Student: The target is the Fis family transcriptional regulator from Actinomyces urogenitalis.

Target sequence: MRAFSLSDGVGVMDPITYLDELESVFDAERRAQVAGQGADLAEAEAATVKLEARLRARLGQRLRVLTRGGALVDLLARHLGDDVLIGQAPGGGVVMVRTAAIAVVVPQTAGEAGQARRWRSARAVLRDLRRRRARVSLSLPAGSVTGTIVQVGQDYVELAVELSHRVPVGGGGQRVAIALGAIEVVREC

Starting binder: GLKELVEEFKKELKENPEKYAGSKITANELVRSAEDFLNNKDEYTKDFIEFLIGEARDMREEFPPDQELPKKVADAYIEVLKENL

Predicted complex (target, then binder):
Amino acid sequence: MRAFSLSDGVGVMDPITYLDELESVFDAERRAQVAGQGADLAEAEAATVKLEARLRARLGQRLRVLTRGGALVDLLARHLGDDVLIGQAPGGGVVMVRTAAIAVVVPQTAGEAGQARRWRSARAVLRDLRRRRARVSLSLPAGSVTGTIVQVGQDYVELAVELSHRVPVGGGGQRVAIALGAIEVVREC
Amino acid sequence: GLKELVEEFKKELKENPEKYAGSKITANELVRSAEDFLNNKDEYTKDFIEFLIGEARDMREEFPPDQELPKKVADAYIEVLKENL
């Protein structure tokens, strides 16, 4: 899906399919405008596009990020992947924020020139945290979960969730599958 | 070498997409990582090359046991990464 070929330009689209797509776009746009939802979606999409360019310019700087789900995170921005902003917490642990989940970015200080790893994706960050057996906290729109990464799937992560302060009986906490698209922030604990 | 194996794997992915459907994201990640490294070797620190070796080993194990070509690509990539430490 992310692969995009210039050879697949508009000129090869069959006319009936083209007309159907236009009608779908107009119908969706009309409903959104009537409900008032189109303005919110357009602002979010525009902010995301511009935000990625602004985030790339801010690599090496300390940022404060507020997510759409209400998580507040401070990080030294190190790398901008395909859909993630990656950096370090003030204590030095890895922080990952999905760029689509970012609502507000506040630069904190003048940038520090730094060497950053070139993570390409959330999956790469999660694999690294799994290899290091890191304890992680995942911020979701509905709340947060803490645990250790058992497996990184194609579009999900399996987490052994901590359920109790006591030593778990029979293999620790519950294992859950969390959709990668639902994760707003990953913090190494 | 690695470049030839990557091109062979890219062709295989195009010609047999159903064979790799269950590991398609990993396959694309492996190809991208290997190509990015081959095109930008002088831009990588030794620490990041060590990270990429760990990544390549993990990607290798995400393919079913009977898919030999992606494992050959990952193994060749790991060898090239080690040569650049």

All structures and binding effects discussed here are computed predictions, not experimental measurements.

In the binder, R32 on helix 2 forms a salt bridge with target D82, while E55 on helix 3 touches target A124 and bridges to R127 and R131. Would R32K/E55W be expected to bind better than the starting design?

Tutor: Probably not; it falls far short, with no reliable bound pose. Tryptophan cannot replace an acid's charge beside two arginines, though R32K may also contribute. The start remains the incumbent.

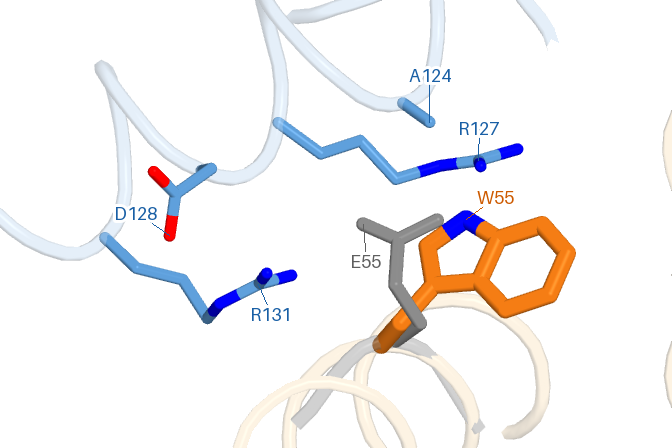
E55W overlaid on the earlier pose, with the old side chain gray, the new one orange, and target A124, R127 and R131 blue. The close-ups each come from a single predicted structure, whose polar contacts are dashed; some don't hold up in repeat predictions, and the text doesn't count them.

Student: Binder E29, on helix 2, pairs with target R123 and R127, and M59, on helix 3, grazes R127. Suppose E29Q/M59Y were introduced. What happens to binding?

Tutor: It is predicted to weaken sharply, and no convincing complex emerges. Glutamine keeps the shape but loses the charge, and tyrosine may crowd R127.

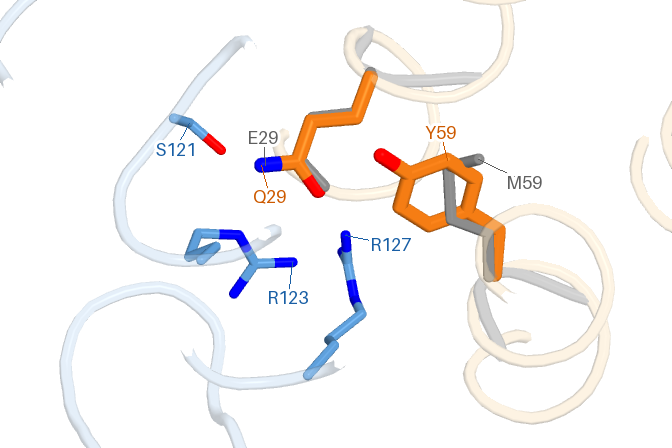
E29Q/M59Y overlaid on the earlier pose, near target R123 and R127.

Student: Binder D36, on helix 2, bridges to target R120, and E62, on helix 3, to target R123 and R127. Does binding drop with D36E/E62W?

Tutor: Yes, steeply in the prediction, leaving the pose uncertain. D36E preserves its charge, so I suspect the lost acid at 62.

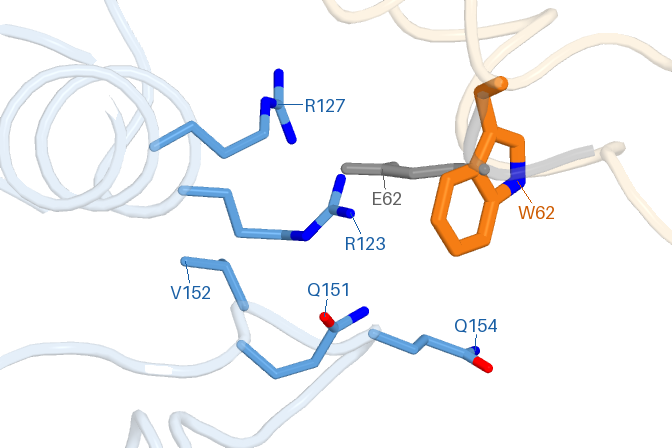
E62W beside target R123, R127 and Q154.

Student: Binder I25, on helix 2, rests against target R123 and Q154. Would I25L/E62R, which also replaces that bridging glutamate, beat the incumbent?

Tutor: Probably not; it fares far worse and has no dependable pose. Arginine at 62 plausibly repels the target's arginines, while leucine's separate effect is unknown.

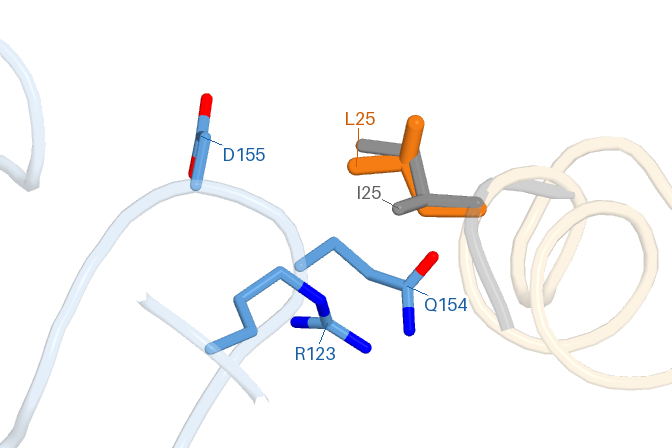
I25L overlaid on the earlier pose, near target R123 and Q154.

Student: Suppose D36Q/E62P replaced the binder acids that pair with target R120, R123 and R127. What happens?

Tutor: Binding is expected to weaken greatly, with no clear docking arrangement. Both charges vanish, and proline may also distort helix 3.

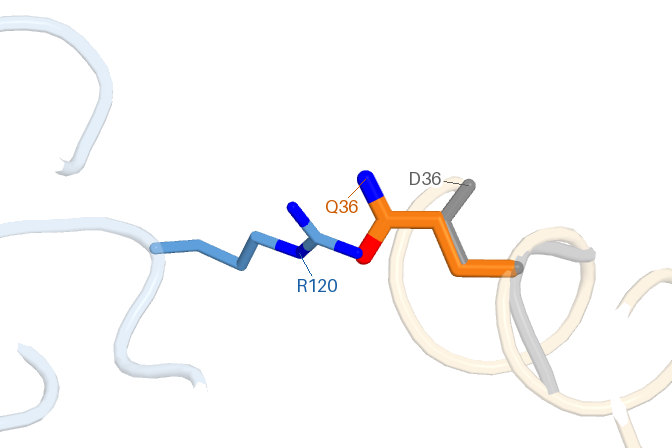
D36Q overlaid on the earlier pose, near target R120.

Student: Binder S23, in a loop, brushes target Q154, and the backbone of G54, on helix 3, hydrogen-bonds to target R131. Does binding drop with S23Y/G54A?

Tutor: No, predicted binding climbs, and this mutant becomes the incumbent. Y23 still only brushes Q154, while A54 packs against R131. Alanine may add contact surface and steady the helix, but neither mutation is tested alone.

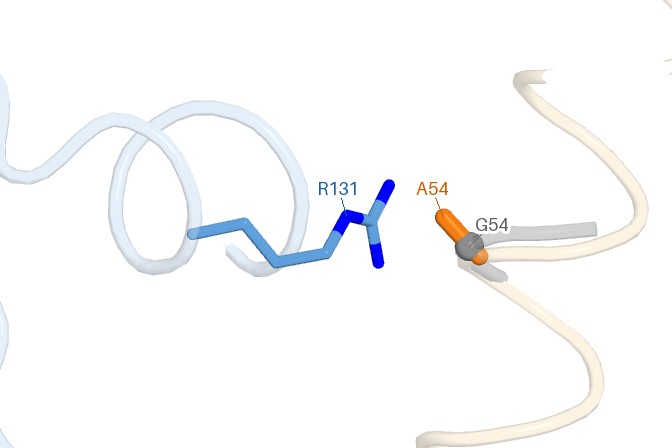
G54A beside target R131.

Student: Target R120 has a salt bridge to binder D36 and a hydrogen bond to the binder's loop residue Y44. Would D36G/Y44R beat the incumbent?

Tutor: Probably not; they come out about even, so the incumbent stays. Neither new residue keeps a steady contact, and binder F51 loses its packing against target D128. The R120 links appear dispensable.

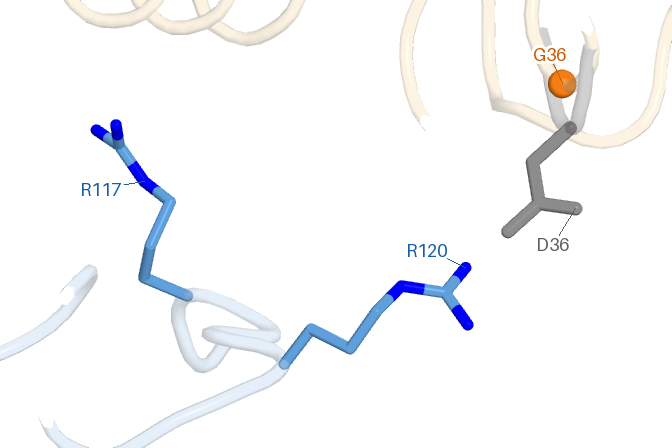
D36G beside target R117 and R120.

Student: Binder E29 pairs with target R123 and R127, and F48, on helix 3, lies against target R118. Suppose the binder carried E29R/F48H. What happens?

Tutor: Modelled binding weakens severely, without a credible pose. Reversing the charge beside two arginines is the likelier cause, although histidine could contribute.

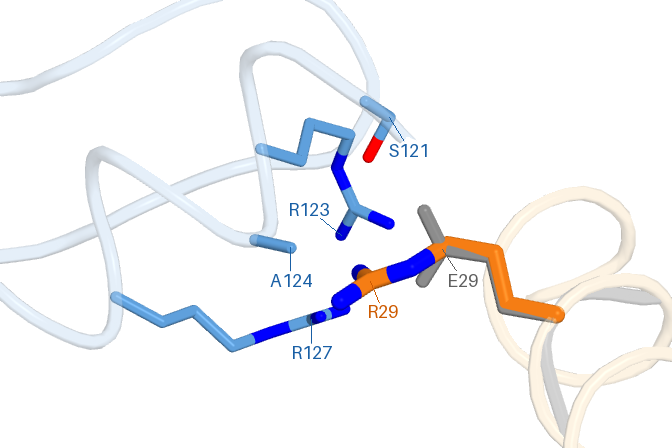
E29R overlaid on the earlier pose, near target R123 and R127.

Student: Binder T26, on helix 2, hydrogen-bonds to target Q154, and E55 bridges to target R127 and R131. Judge T26W/E55Y: does binding drop?

Tutor: Yes, a large drop is predicted, and the binder's placement is uncertain. Two bulky rings replace a small hydrogen-bonding group and an acid, possibly spoiling both fit and charge pairing.

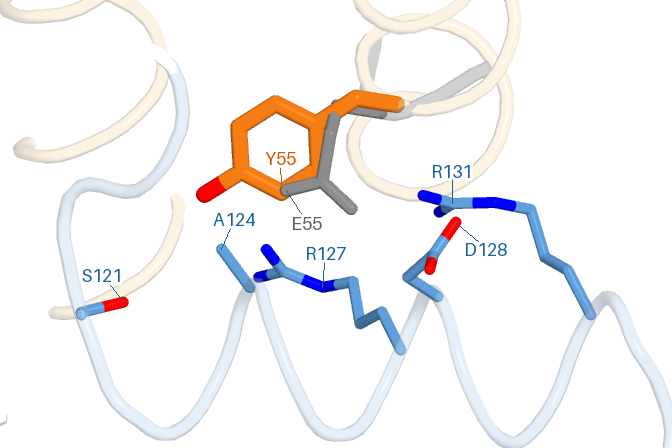
E55Y overlaid on the earlier pose, near target A124, R127 and R131.

Student: Binder F48 leans on target R118, while E55 packs against target A124 and both arginines it bridges. Would F48E/E55D beat the incumbent?

Tutor: Most likely, yes, and it takes over. E48 forms a salt bridge with R118, and D55 keeps A124 and both bridges. The pose shifts: binder E29 and R32 meet target W119, and binder Y44 meets R118, while binder F51 leaves W119 and the D36 bridge to target R120 breaks. The added charge, the shorter acid or both may favor this seating.

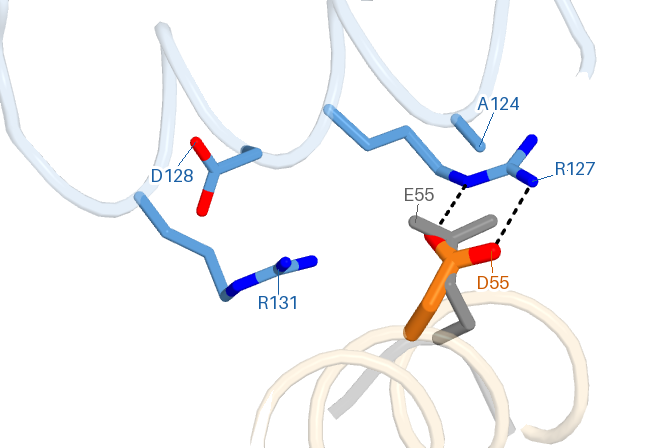
E55D beside target A124, R127 and R131.

Student: Binder Y44 now rests on target R118, and D58, on helix 3, bridges to target R131. Suppose Y44E/D58F were introduced. What follows?

Tutor: Predicted binding falls a long way, with no trustworthy pose. Losing either the tyrosine's packing or the aspartate's charge could account for it.

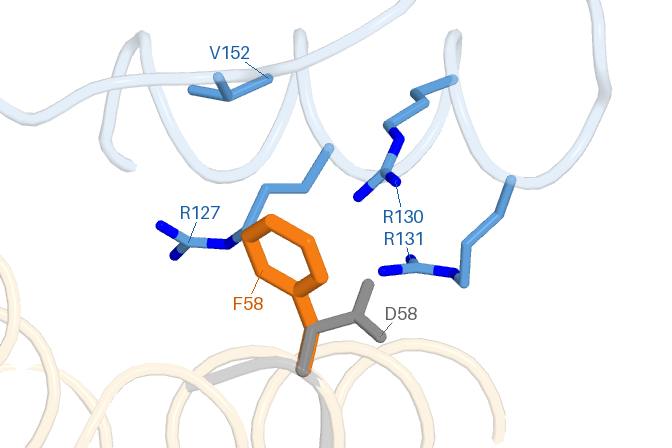
D58F overlaid on the earlier pose, near target R127 and R131.

Student: Binder D55 touches target A124 and pairs with R127 and R131. Does binding drop with D55P?

Tutor: Yes, it is expected to plunge, and no pose is convincing. Proline removes the acid and a backbone hydrogen-bond donor, so both charge pairing and helix 3 may suffer.

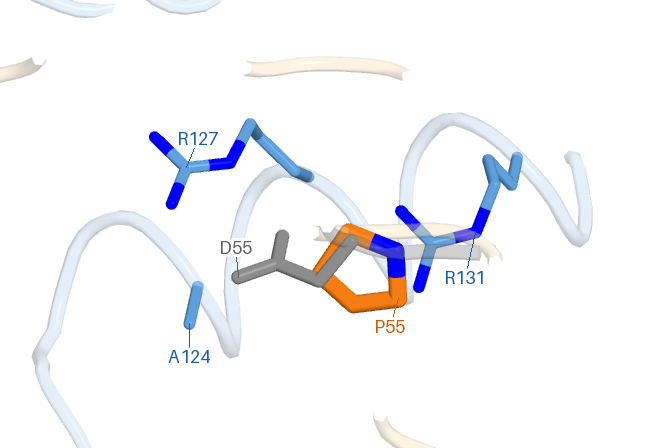
D55P overlaid on the earlier pose, near target A124, R127 and R131.

Student: Binder A54 sits against target R131, next to D55 and its bridges. Would restoring the original residues, A54G/D55E, beat the incumbent?

Tutor: Probably not; it falls far behind. G54 hardly reaches R131, although E55 makes both bridges. The pose shifts, undoing the recently gained packing on target W119 and R118. Since binder E48 is still present, A54, D55 or both seem to matter beyond charge alone.

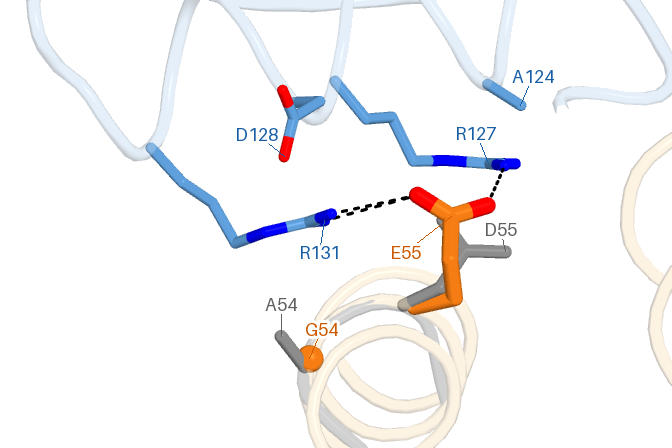
A54G/D55E near target R127 and R131, with the old binder overlaid on the new pose.

Student: Binder R32 contacts target D82 and W119, and F51, on helix 3, packs against target R120, A124 and D128. Suppose R32S/F51D were made. What happens?

Tutor: Binding is predicted to weaken a great deal. In a shifted pose, S32 has no lasting contact, and D51 bridges to target R130. That bridge apparently cannot repay the lost packing and D82 pairing.

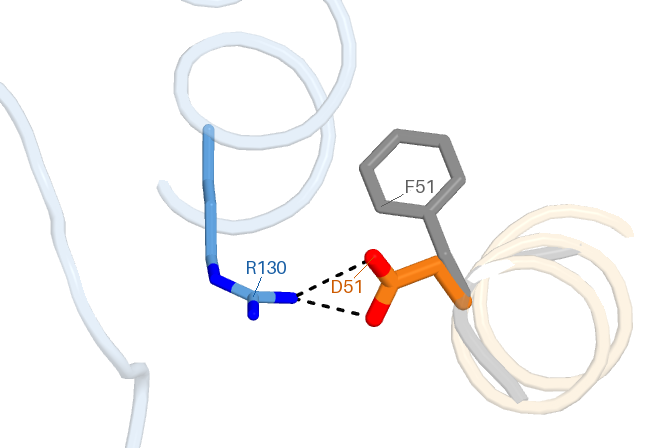
F51D near target R130, with the old binder overlaid on the new pose.

Student: The binder's loop residue Y23 only skims target Q154. Does binding drop with Y23V?

Tutor: No, modelled binding climbs, making this mutant the incumbent. V23 also just skims Q154, and binder D55 loses its bridge to target R131. The contacts don't explain the gain.

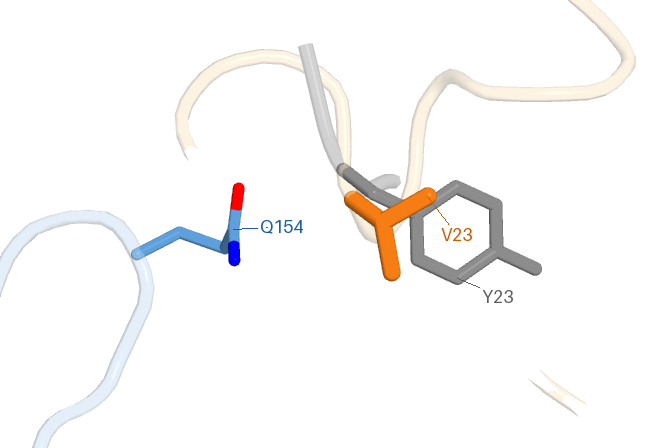
Y23V beside target Q154.

Student: Binder T26 hydrogen-bonds to target R123 and Q154. Assuming T26Y were built, would it beat the incumbent?

Tutor: Probably not; it falls far short and lacks a reliable pose. As with tryptophan earlier, a large ring may not fit where threonine makes close hydrogen bonds.

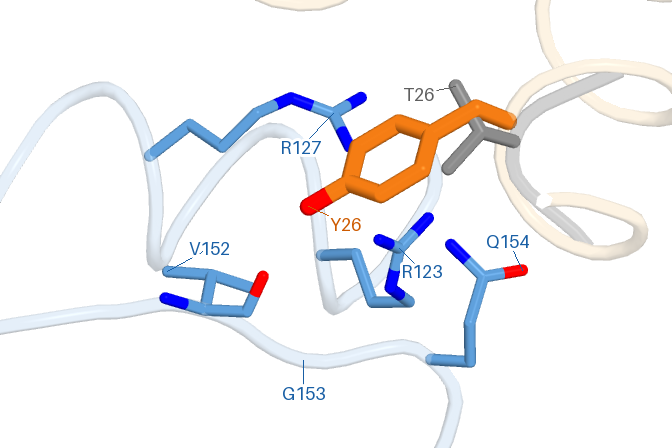
T26Y overlaid on the earlier pose, near target R123 and Q154.

Student: Binder E48 now has only glancing contact with target H79, A116, R118 and R120. Suppose E48Y were introduced. What happens?

Tutor: Binding is expected to weaken. Y48 packs against R120 and hydrogen-bonds to it and to the backbone of target W119, while binder D55 regains target R131. Despite those additions, a negative charge may suit this arginine-rich loop better than a ring.

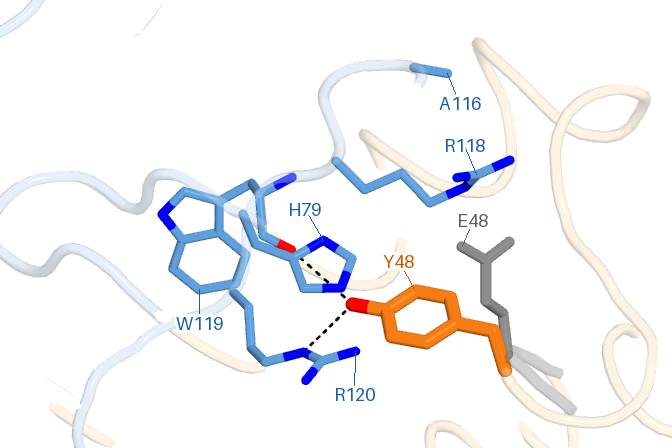
E48Y beside target R118, W119 and R120.

Student: Binder S33, on helix 2, grazes target W119, and D55 touches target A124 and bridges to R127. Does binding drop with S33A/D55A?

Tutor: Yes, predicted binding drops heavily, with no well-defined pose. Alanine suits helices, so the missing acid is the likelier cause, though S33A is not cleared.

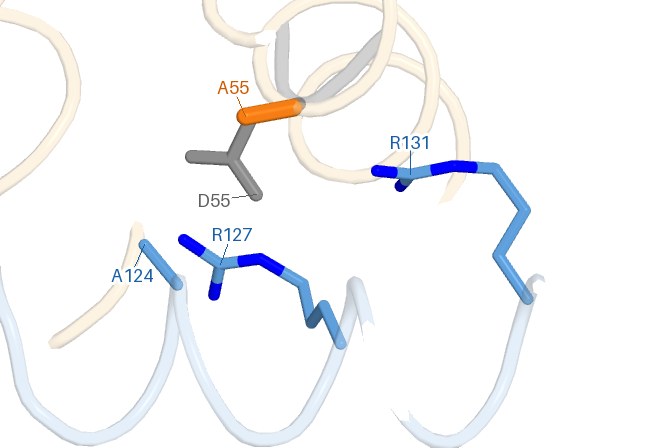
D55A overlaid on the earlier pose, near target A124, R127 and R131.

Student: Which design is best overall?

Tutor: The one carrying S23V/F48E/G54A/E55D relative to the start. It is predicted to bind far better than the starting design, with a confidently modelled interface.

Final binder: GLKELVEEFKKELKENPEKYAGVKITANELVRSAEDFLNNKDEYTKDEIEFLIADARDMREEFPPDQELPKKVADAYIEVLKENL

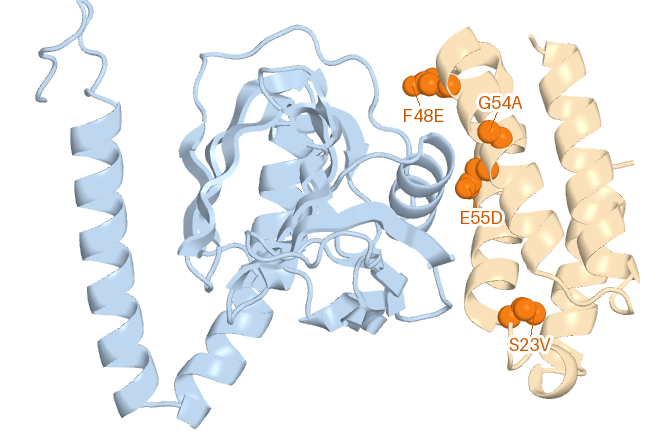
The final complex, with the target pale blue, the binder pale orange, and side chains that differ from the start as orange spheres.

Student: What does this target want from a binder?

Tutor: The predictions favor acids facing the target's arginine-rich helix: binder E29 and E62 against R123 and R127, D55 against R127, and D58 against R131. They favor alanine at 54 together with the shorter acid at 55, glutamate over tyrosine at 48, and valine over tyrosine at 23.

Around those charges, the backbone of binder residues 24 to 26 holds target Q154, helped by the small, polar T26. Binder F51 supplies aromatic packing, M59 lies against target R127, R32 pairs with target D82, and binder E43 and Y44 engage target R118.

The predictions disfavor large rings at 26, proline in helix 3, and mutants that neutralize or reverse the central acids, though much of that evidence comes from paired mutations. Extra acid is not favored everywhere: the mutants placing it at 44 or 51, each alongside another mutation, are predicted to bind far worse.